The starting design is a nanobody that sits against the ribosomal silencing factor RsfS from Veillonella, using mostly its CDR3 loop, with help from CDR2 and the framework. All structures and binding effects described here come from computer prediction, not from laboratory tests.

Target: MKEKQDIKKITLALAQAGFDKKGTDIEIMDLEGLSSLADYFVLVSASNVKQAQSIADEIEDKGAEEGVTVLHREGYHEGEWILLDFGDIICHVFGGKETRTFYGLEQLWSDAARVEFVGA

Starting nanobody: ELQLVESGGGLVQAGGSLTVSCAASGFTFRIYSIGWSRQAPGKERELVAMISDQGHARYADTVEGRFTISRDNAKNTLYLQMNSLKPEDTAMYYCVATRFYTGNNRFYVEIYWGQGTQVTVSG

Backbone model:
């Protein structure tokens, strides 16, 4: 079992991968006290389906470099809401205009603390 | 078998009104967020309205104040009332159903799309 701090380091690396592929509005949500199924959500916005897929690919590649693999993936082909499940970390990549706001994930989990992320 | 079937599209003059609807079958309609996306020729798809399983509606800035989304869970039907239509509203309108949930100790996303109904605004 990885310690919470090790998982946080990996989470930041996955968020950076999204930033490197020009993802926007990148947020990290700490699920402590809210869910036992994961430690963090990473949210990334894309401008369209192709960019969302490119971001998802980069995140998956970065995960492999960090020693974590995608356990399952949802929505990649459609690219509107791509879910990458790394076990302790769930990455959400949203394609299309305002898709993230329409689906309401952040509102549903509004009690989650946010981890500061500043892309380099 | 899950199906989303849109209807009610057609030709309407600018300033006019039109209602499109989406009939759902093969799944538990009431637990999904359901909405409308549109795609004009040569453009990317865009979400225009969404109504949650709790009845909370959201709208794109470009249609807010003119479009009204509603759902009838008893009839498994979603509606979009479109008023003050503009030529820019011309598009194929798609029904979309989405659900984010847990099962088997995992998070899942479901997104389902209809085949679309054409709305053409002339003038």
């Amino acid at each position: 079992m990885k310690e919470k701090q090790d998982i946080k380091k990996i989470t930041l690396a996955l968020a950076q991968a999204g930033f490197d592929k020009k993802g926007t509005d990148i947020e990290i949500m700490d699920l402590e006290g809210l869910s036992s199924l994961a430690d963090y959500f990473v949210l990334v916005s894309a401008s369209n389906v192709k960019q969302a897929q490119s971001i998802a690919d980069e995140i998956e590649d970065k995960g492999a470099e960090e020693g974590v693999t995608v356990l399952h993936r949802e929505g990649y082909h459609e690219g509107e809401w791509i879910l990458l499940d790394f076990g302790d970390i769930i990455c959400h990549v949203f394609g299309g205009k305002e898709t993230r706001t329409f689906y309401g994930l952040e509102q549903l989990w509004s009690d989650a603390a946010r981890v500061e992320f500043v892309g380099a | 078998e899950l199906q989303l079937v849109e209807s009610g599209g057609g030709l309407v003059q600018a300033g006019g009104s039109l209602t499109v609807s989406c009939a759902a079958s093969g799944f538990t309609f009431r637990i999904y967020s359901i909405g409308w996306s549109r795609q004009a020729p040569g453009k990317e798809r865009e979400l225009v309205a969404m109504i949650s399983d709790q009845g909370h509606a959201r709208y794109a800035d470009t249609v807010e104040g003119r479009f009204t989304i509603s759902r009838d869970n008893a009839k498994n039907t979603l509606y979009l009332q479109m008023n003050s239509l503009k030529p820019e509203d011309t598009a194929m309108y798609y029904c979309v159903a989405t659900r984010f949930y847990t099962g088997n100790n995992r998070f899942y996303v479901e997104i389902y799309w209809g085949q679309g109904t054409q709305v053409t605004v002339s003038g």

Residues are numbered sequentially along each chain, not by an antibody scheme. In CDR3, Phe100 lies against the target's Phe41, Trp81, Leu83, His92 and Leu105. The binder's Phe107 meets target Leu37, Phe41, Ile90 and Trp109, and its backbone hydrogen-bonds to target His72. Outside this loop, the binder's Leu47 and Met50 rest on Phe102 and Tyr103 in a target helix.

The first step makes the CDR3 mutation Val109Leu, and predicted binding is improved. Valine touches Trp81 and Leu83 on a target strand. Leucine, longer by one carbon, keeps those contacts and also reaches target Glu74, so it probably fills the space better while staying hydrophobic. This design becomes the running best.

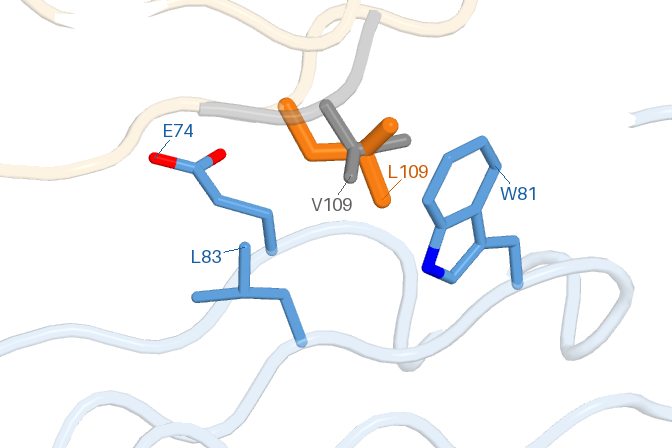
Val109Leu beside target Glu74, Trp81 and Leu83, with the old side chain in gray, the new one in orange and target residues in blue. These views use one predicted model apiece and draw its polar contacts as dashes; the discussion ignores those that don't recur across predictions.

Next comes Phe107Tyr, which leaves predicted binding greatly reduced. In the running best, the phenylalanine is surrounded by target Leu31, Leu37, Ala38, Phe41, Ile90 and Trp109. The variant cannot be placed reliably on the target, so its contacts are unknown. A plausible reading is that this greasy pocket offers the added hydroxyl neither room nor a hydrogen-bond partner.

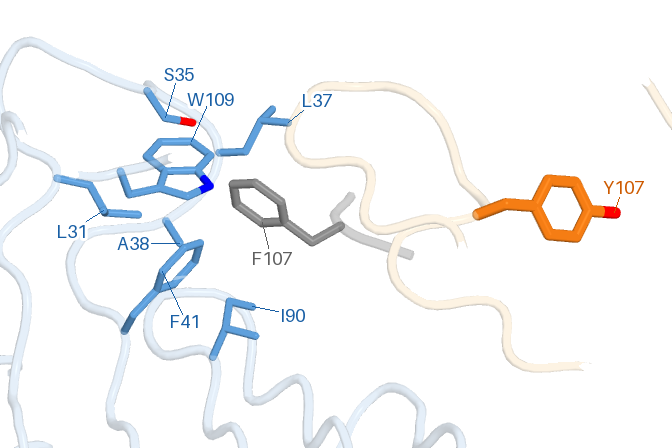
Phe107Tyr, overlaid on the earlier design's pose, among target Leu31, Leu37, Ala38, Phe41, Ile90 and Trp109.

With Phe100Leu and Phe107Lys together, predicted binding is sharply reduced, and no dependable pose emerges. Leucine offers less surface to the patch around target Trp81, while lysine would bring a charge to the nonpolar one around target Ile90. Either could hurt, and this step cannot separate them.

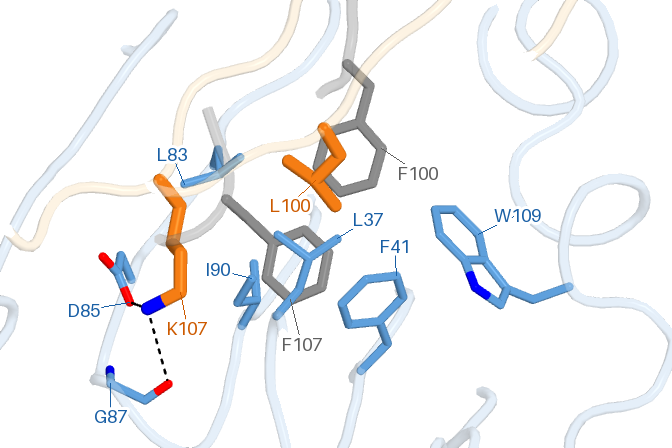
Phe100Leu and Phe107Lys with target Leu37, Phe41, Leu83, Asp85, Ile90 and Trp109.

Pairing Phe100Trp with Phe107Met also gives greatly reduced predicted binding and an uncertain pose. Both replacements are hydrophobic, but one is a bulkier ring and the other a flexible chain. This suggests that the surface around target Phe41 is sensitive to shape as well as greasiness. Both phenylalanines stay.

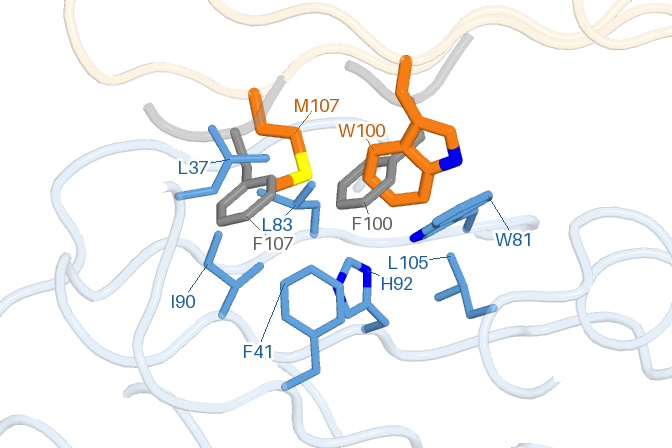
Phe100Trp and Phe107Met with target Leu37, Phe41, Trp81, Leu83, Ile90, His92 and Leu105.

Further along CDR3, the mutation is Ile111Met, and predicted binding is improved. In the running best, isoleucine touches only target Trp81, whereas methionine also reaches target Glu80 and Tyr103. Its longer, unbranched chain may settle more easily between the aromatic rings, which tend to be good neighbours for sulfur. Met111 joins Leu109 in the running best.

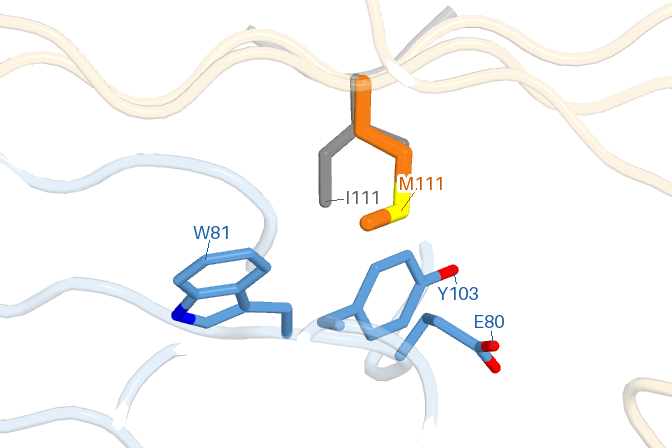
Ile111Met beside target Glu80, Trp81 and Tyr103.

When Phe107Met is tried alone, predicted binding is reduced by a wide margin. Methionine keeps the backbone hydrogen bond to target His72 and still touches target Leu37, Phe41 and Trp109, but it loses target Ile90. Next door, the binder's Arg106 trades its hydrogen bond to target His72 for a salt bridge to target Asp85. The likely problem is that a slim chain cannot fill the space of a flat ring.

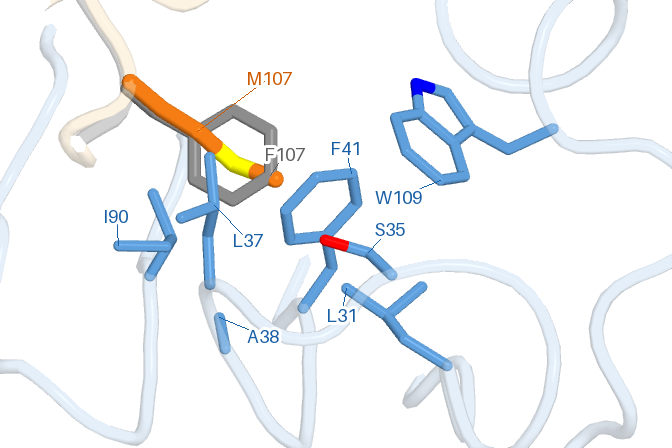
Phe107Met among target Leu31, Leu37, Ala38, Phe41, Ile90 and Trp109.

The same swap at the other ring, Phe100Met, leaves predicted binding strongly reduced. Methionine holds on to target Phe41, Trp81 and His92 but lets go of target Leu83 and Leu105, and the binder's Arg106 loses its hydrogen bond to target His72. The phenyl ring seems to span this patch in a way methionine cannot.

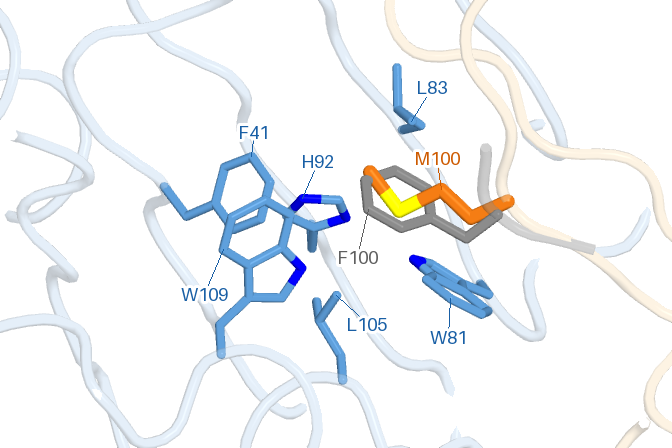
Phe100Met among target Phe41, Trp81, Leu83, His92 and Leu105.

Arg106Asn, also in CDR3, follows, and predicted binding is reduced. Arginine lies against target His72 and hydrogen-bonds to it, while asparagine only grazes target Leu37, His72 and Asp85. Asparagine can form hydrogen bonds too, but it is probably too short to make them here, and Arg106 is kept.

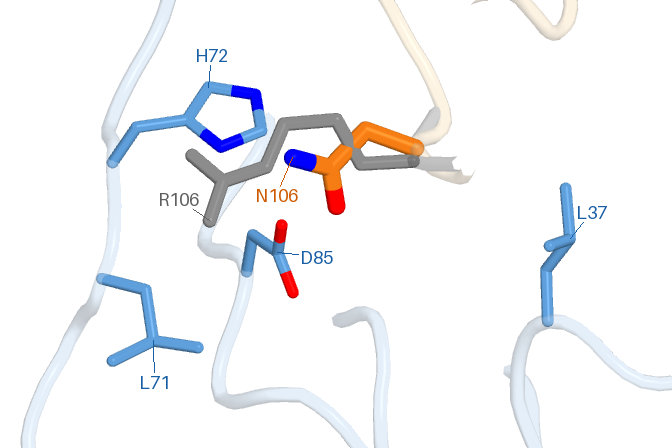
Arg106Asn near target Leu37, Leu71, His72 and Asp85.

With Phe100Thr, predicted binding is greatly reduced. Of the ring's target partners, only Trp81 remains, and the binder's Arg106 again loses its hydrogen bond. Small, partly polar threonine presumably leaves most of the hydrophobic patch uncovered. New contacts from the binder's Asn105 and Tyr108 do not make up the difference.

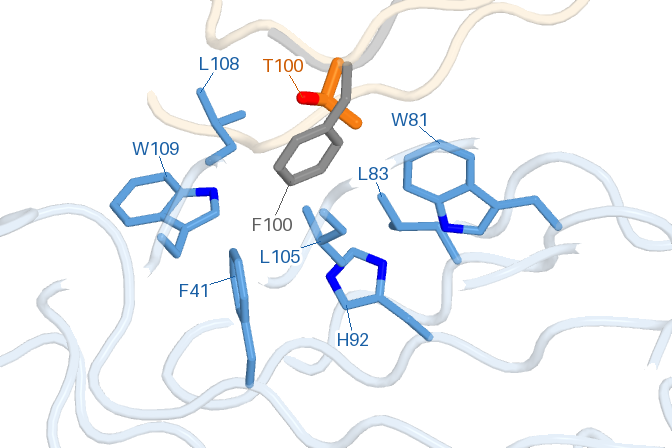
Phe100Thr among target Phe41, Trp81, Leu83, His92 and Leu105.

The next step combines Thr102Val and Tyr108Arg in CDR3, and predicted binding is improved. Valine replaces threonine's hydroxyl with a methyl group and keeps the contact with target Leu37. Tyrosine only skims target Glu74, whereas arginine lies along target His72 and Glu74 and forms a salt bridge with the glutamate. The binder's Arg106 also shifts, leaving target His72 for a salt bridge with target Asp85 and hydrogen bonds to the backbone of target Leu37 and Gly87.

The new charge pairs are an attractive explanation, but neither mutation is tested alone, so the credit cannot be divided. Both are carried into the running best.

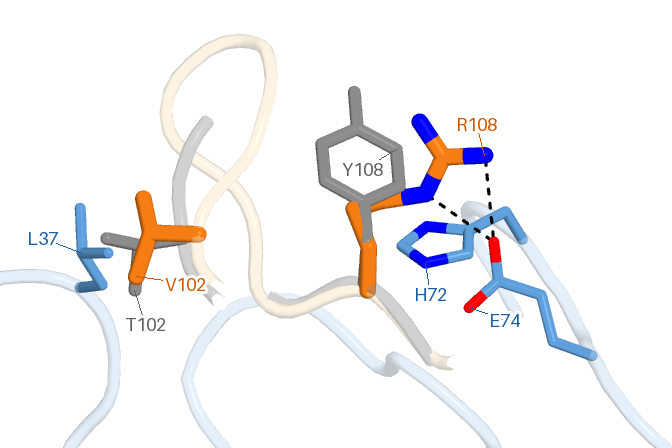
Thr102Val and Tyr108Arg with target Leu37, His72 and Glu74.

Met111Gln leaves predicted binding essentially unchanged. Glutamine gives up methionine's packing against target Glu80, Trp81 and Tyr103 and instead hydrogen-bonds to that tyrosine. The binder's Thr98 gains a hydrogen bond to the same residue, while framework Arg45 loses a salt bridge to target Glu80. Gains and losses appear to cancel, and Met111 stays.

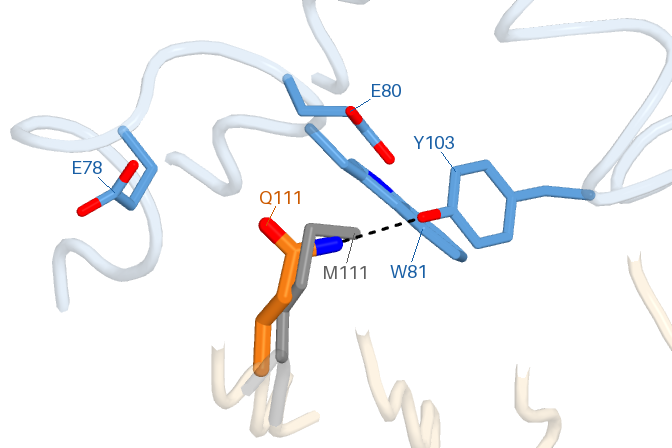
Met111Gln beside target Glu78, Glu80, Trp81 and Tyr103.

Over in CDR2, the mutation is Tyr59Met, and predicted binding is about the same. Both side chains merely brush target Phe102, so there seems to be little to gain or lose. The running best keeps its tyrosine.

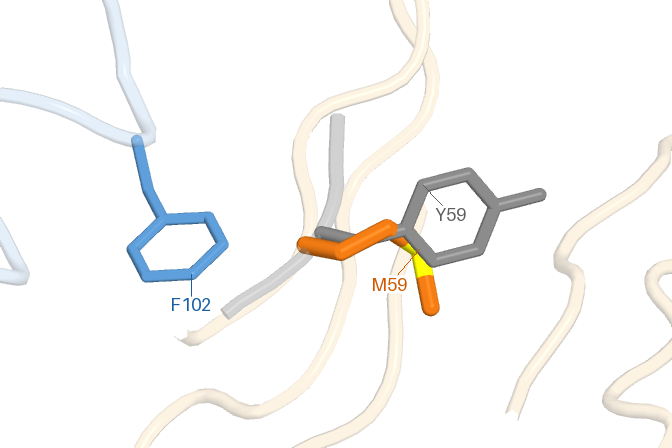
Tyr59Met near target Phe102.

After Glu110Thr, predicted binding is likewise little changed. Although this position lies in CDR3 between residues that touch the target, neither glutamate nor threonine makes a lasting contact of its own. The negative charge appears to matter little, and the mutation is not kept.

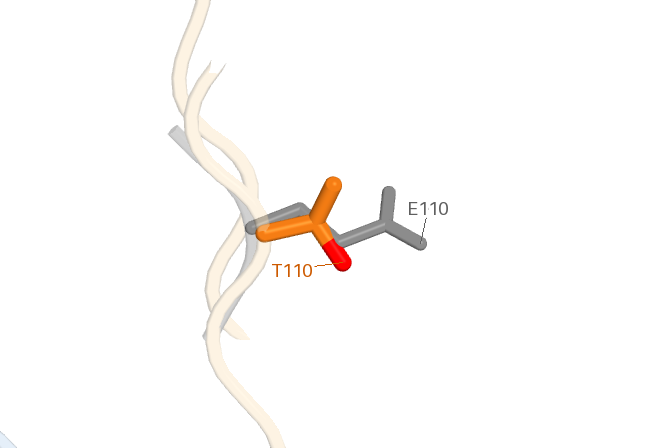
Glu110Thr, with no target residue close enough to be drawn.

With Leu109Thr, predicted binding is sharply reduced. Like leucine, threonine touches target Trp81 and Leu83 and makes a backbone hydrogen bond to target Glu74, and it even adds a further hydrogen bond to that glutamate. These contacts alone do not explain so large a drop. A smaller, more polar side chain may cover the hydrophobic strand less well, and the binder's Arg106 also loses some of its hold on target Leu37 and Gly87. Leu109 remains.

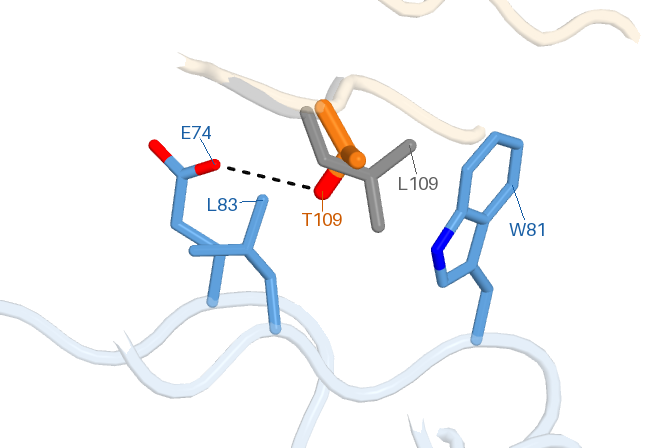
Leu109Thr beside target Glu74, Trp81 and Leu83.

Asn105Gly and Phe107Trp arrive together, and predicted binding is reduced. Binder position 105 makes only glancing contact with target Leu37 either way. Tryptophan keeps phenylalanine's partners, including the backbone hydrogen bond to target His72, but the binder's Arg106 loses its hydrogen bond to target Leu37 and its packing against target Gly87. The larger ring may nudge the loop, or glycine may loosen it. Neither mutation is carried forward.

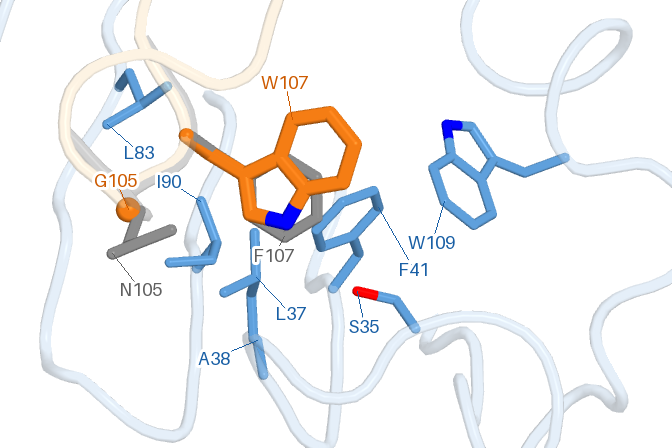
Asn105Gly and Phe107Trp with target Leu37, Ala38, Phe41, Ile90 and Trp109.

Back in CDR2, Tyr59Leu leaves predicted binding effectively unchanged. Leucine, like the tyrosine it replaces, hardly reaches target Phe102, which fits a position at the fringe of the interface. Tyr59 is retained.

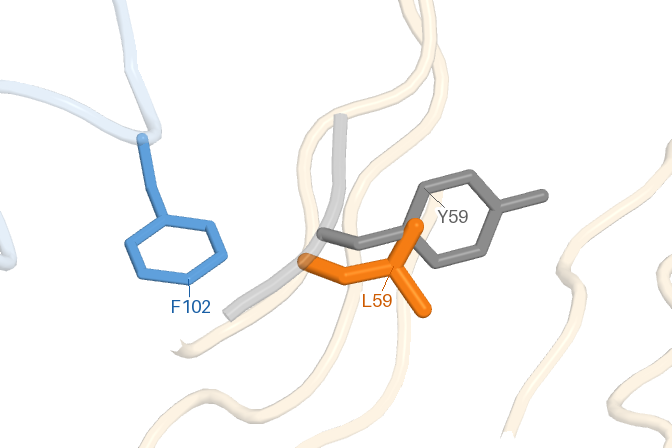
Tyr59Leu near target Phe102.

The best design overall carries Thr102Val, Tyr108Arg, Val109Leu and Ile111Met, all in CDR3. Its predicted binding is greatly improved over the start, and its interface is modelled with confidence.

Final nanobody: ELQLVESGGGLVQAGGSLTVSCAASGFTFRIYSIGWSRQAPGKERELVAMISDQGHARYADTVEGRFTISRDNAKNTLYLQMNSLKPEDTAMYYCVATRFYVGNNRFRLEMYWGQGTQVTVSG

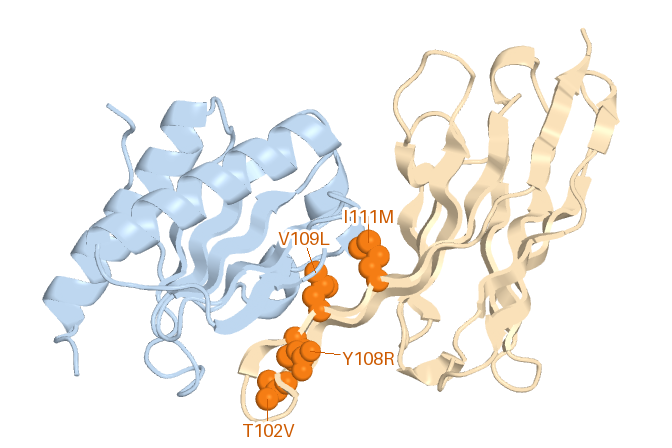
The whole final complex, with the target in pale blue, the binder in pale orange and the side chains that differ from the start as orange spheres.

Against this target, the predictions favor a CDR3 that fits closely onto the hydrophobic surface around target Phe41, Trp81, Leu83 and Ile90. That means phenylalanine at binder positions 100 and 107, since every variant that replaces either fares worse. Leucine is preferred at 109 over valine and threonine. At 111, a longer, unbranched side chain is favored over isoleucine, with methionine and glutamine doing about equally well.

Around this core, the favored design meets the target's acids with arginines: Arg106 pairs with target Asp85, Arg108 with target Glu74, and framework Arg45 with target Glu78 and Glu80. The support for Arg108 is shared with Val102, and Arg45 is never varied. Binder positions 59 and 110 appear tolerant of the swaps tried. The changes to avoid, by these predictions, are polar, charged or slimmer replacements for the two phenyl rings, a small polar residue at 109, and a short side chain at 106.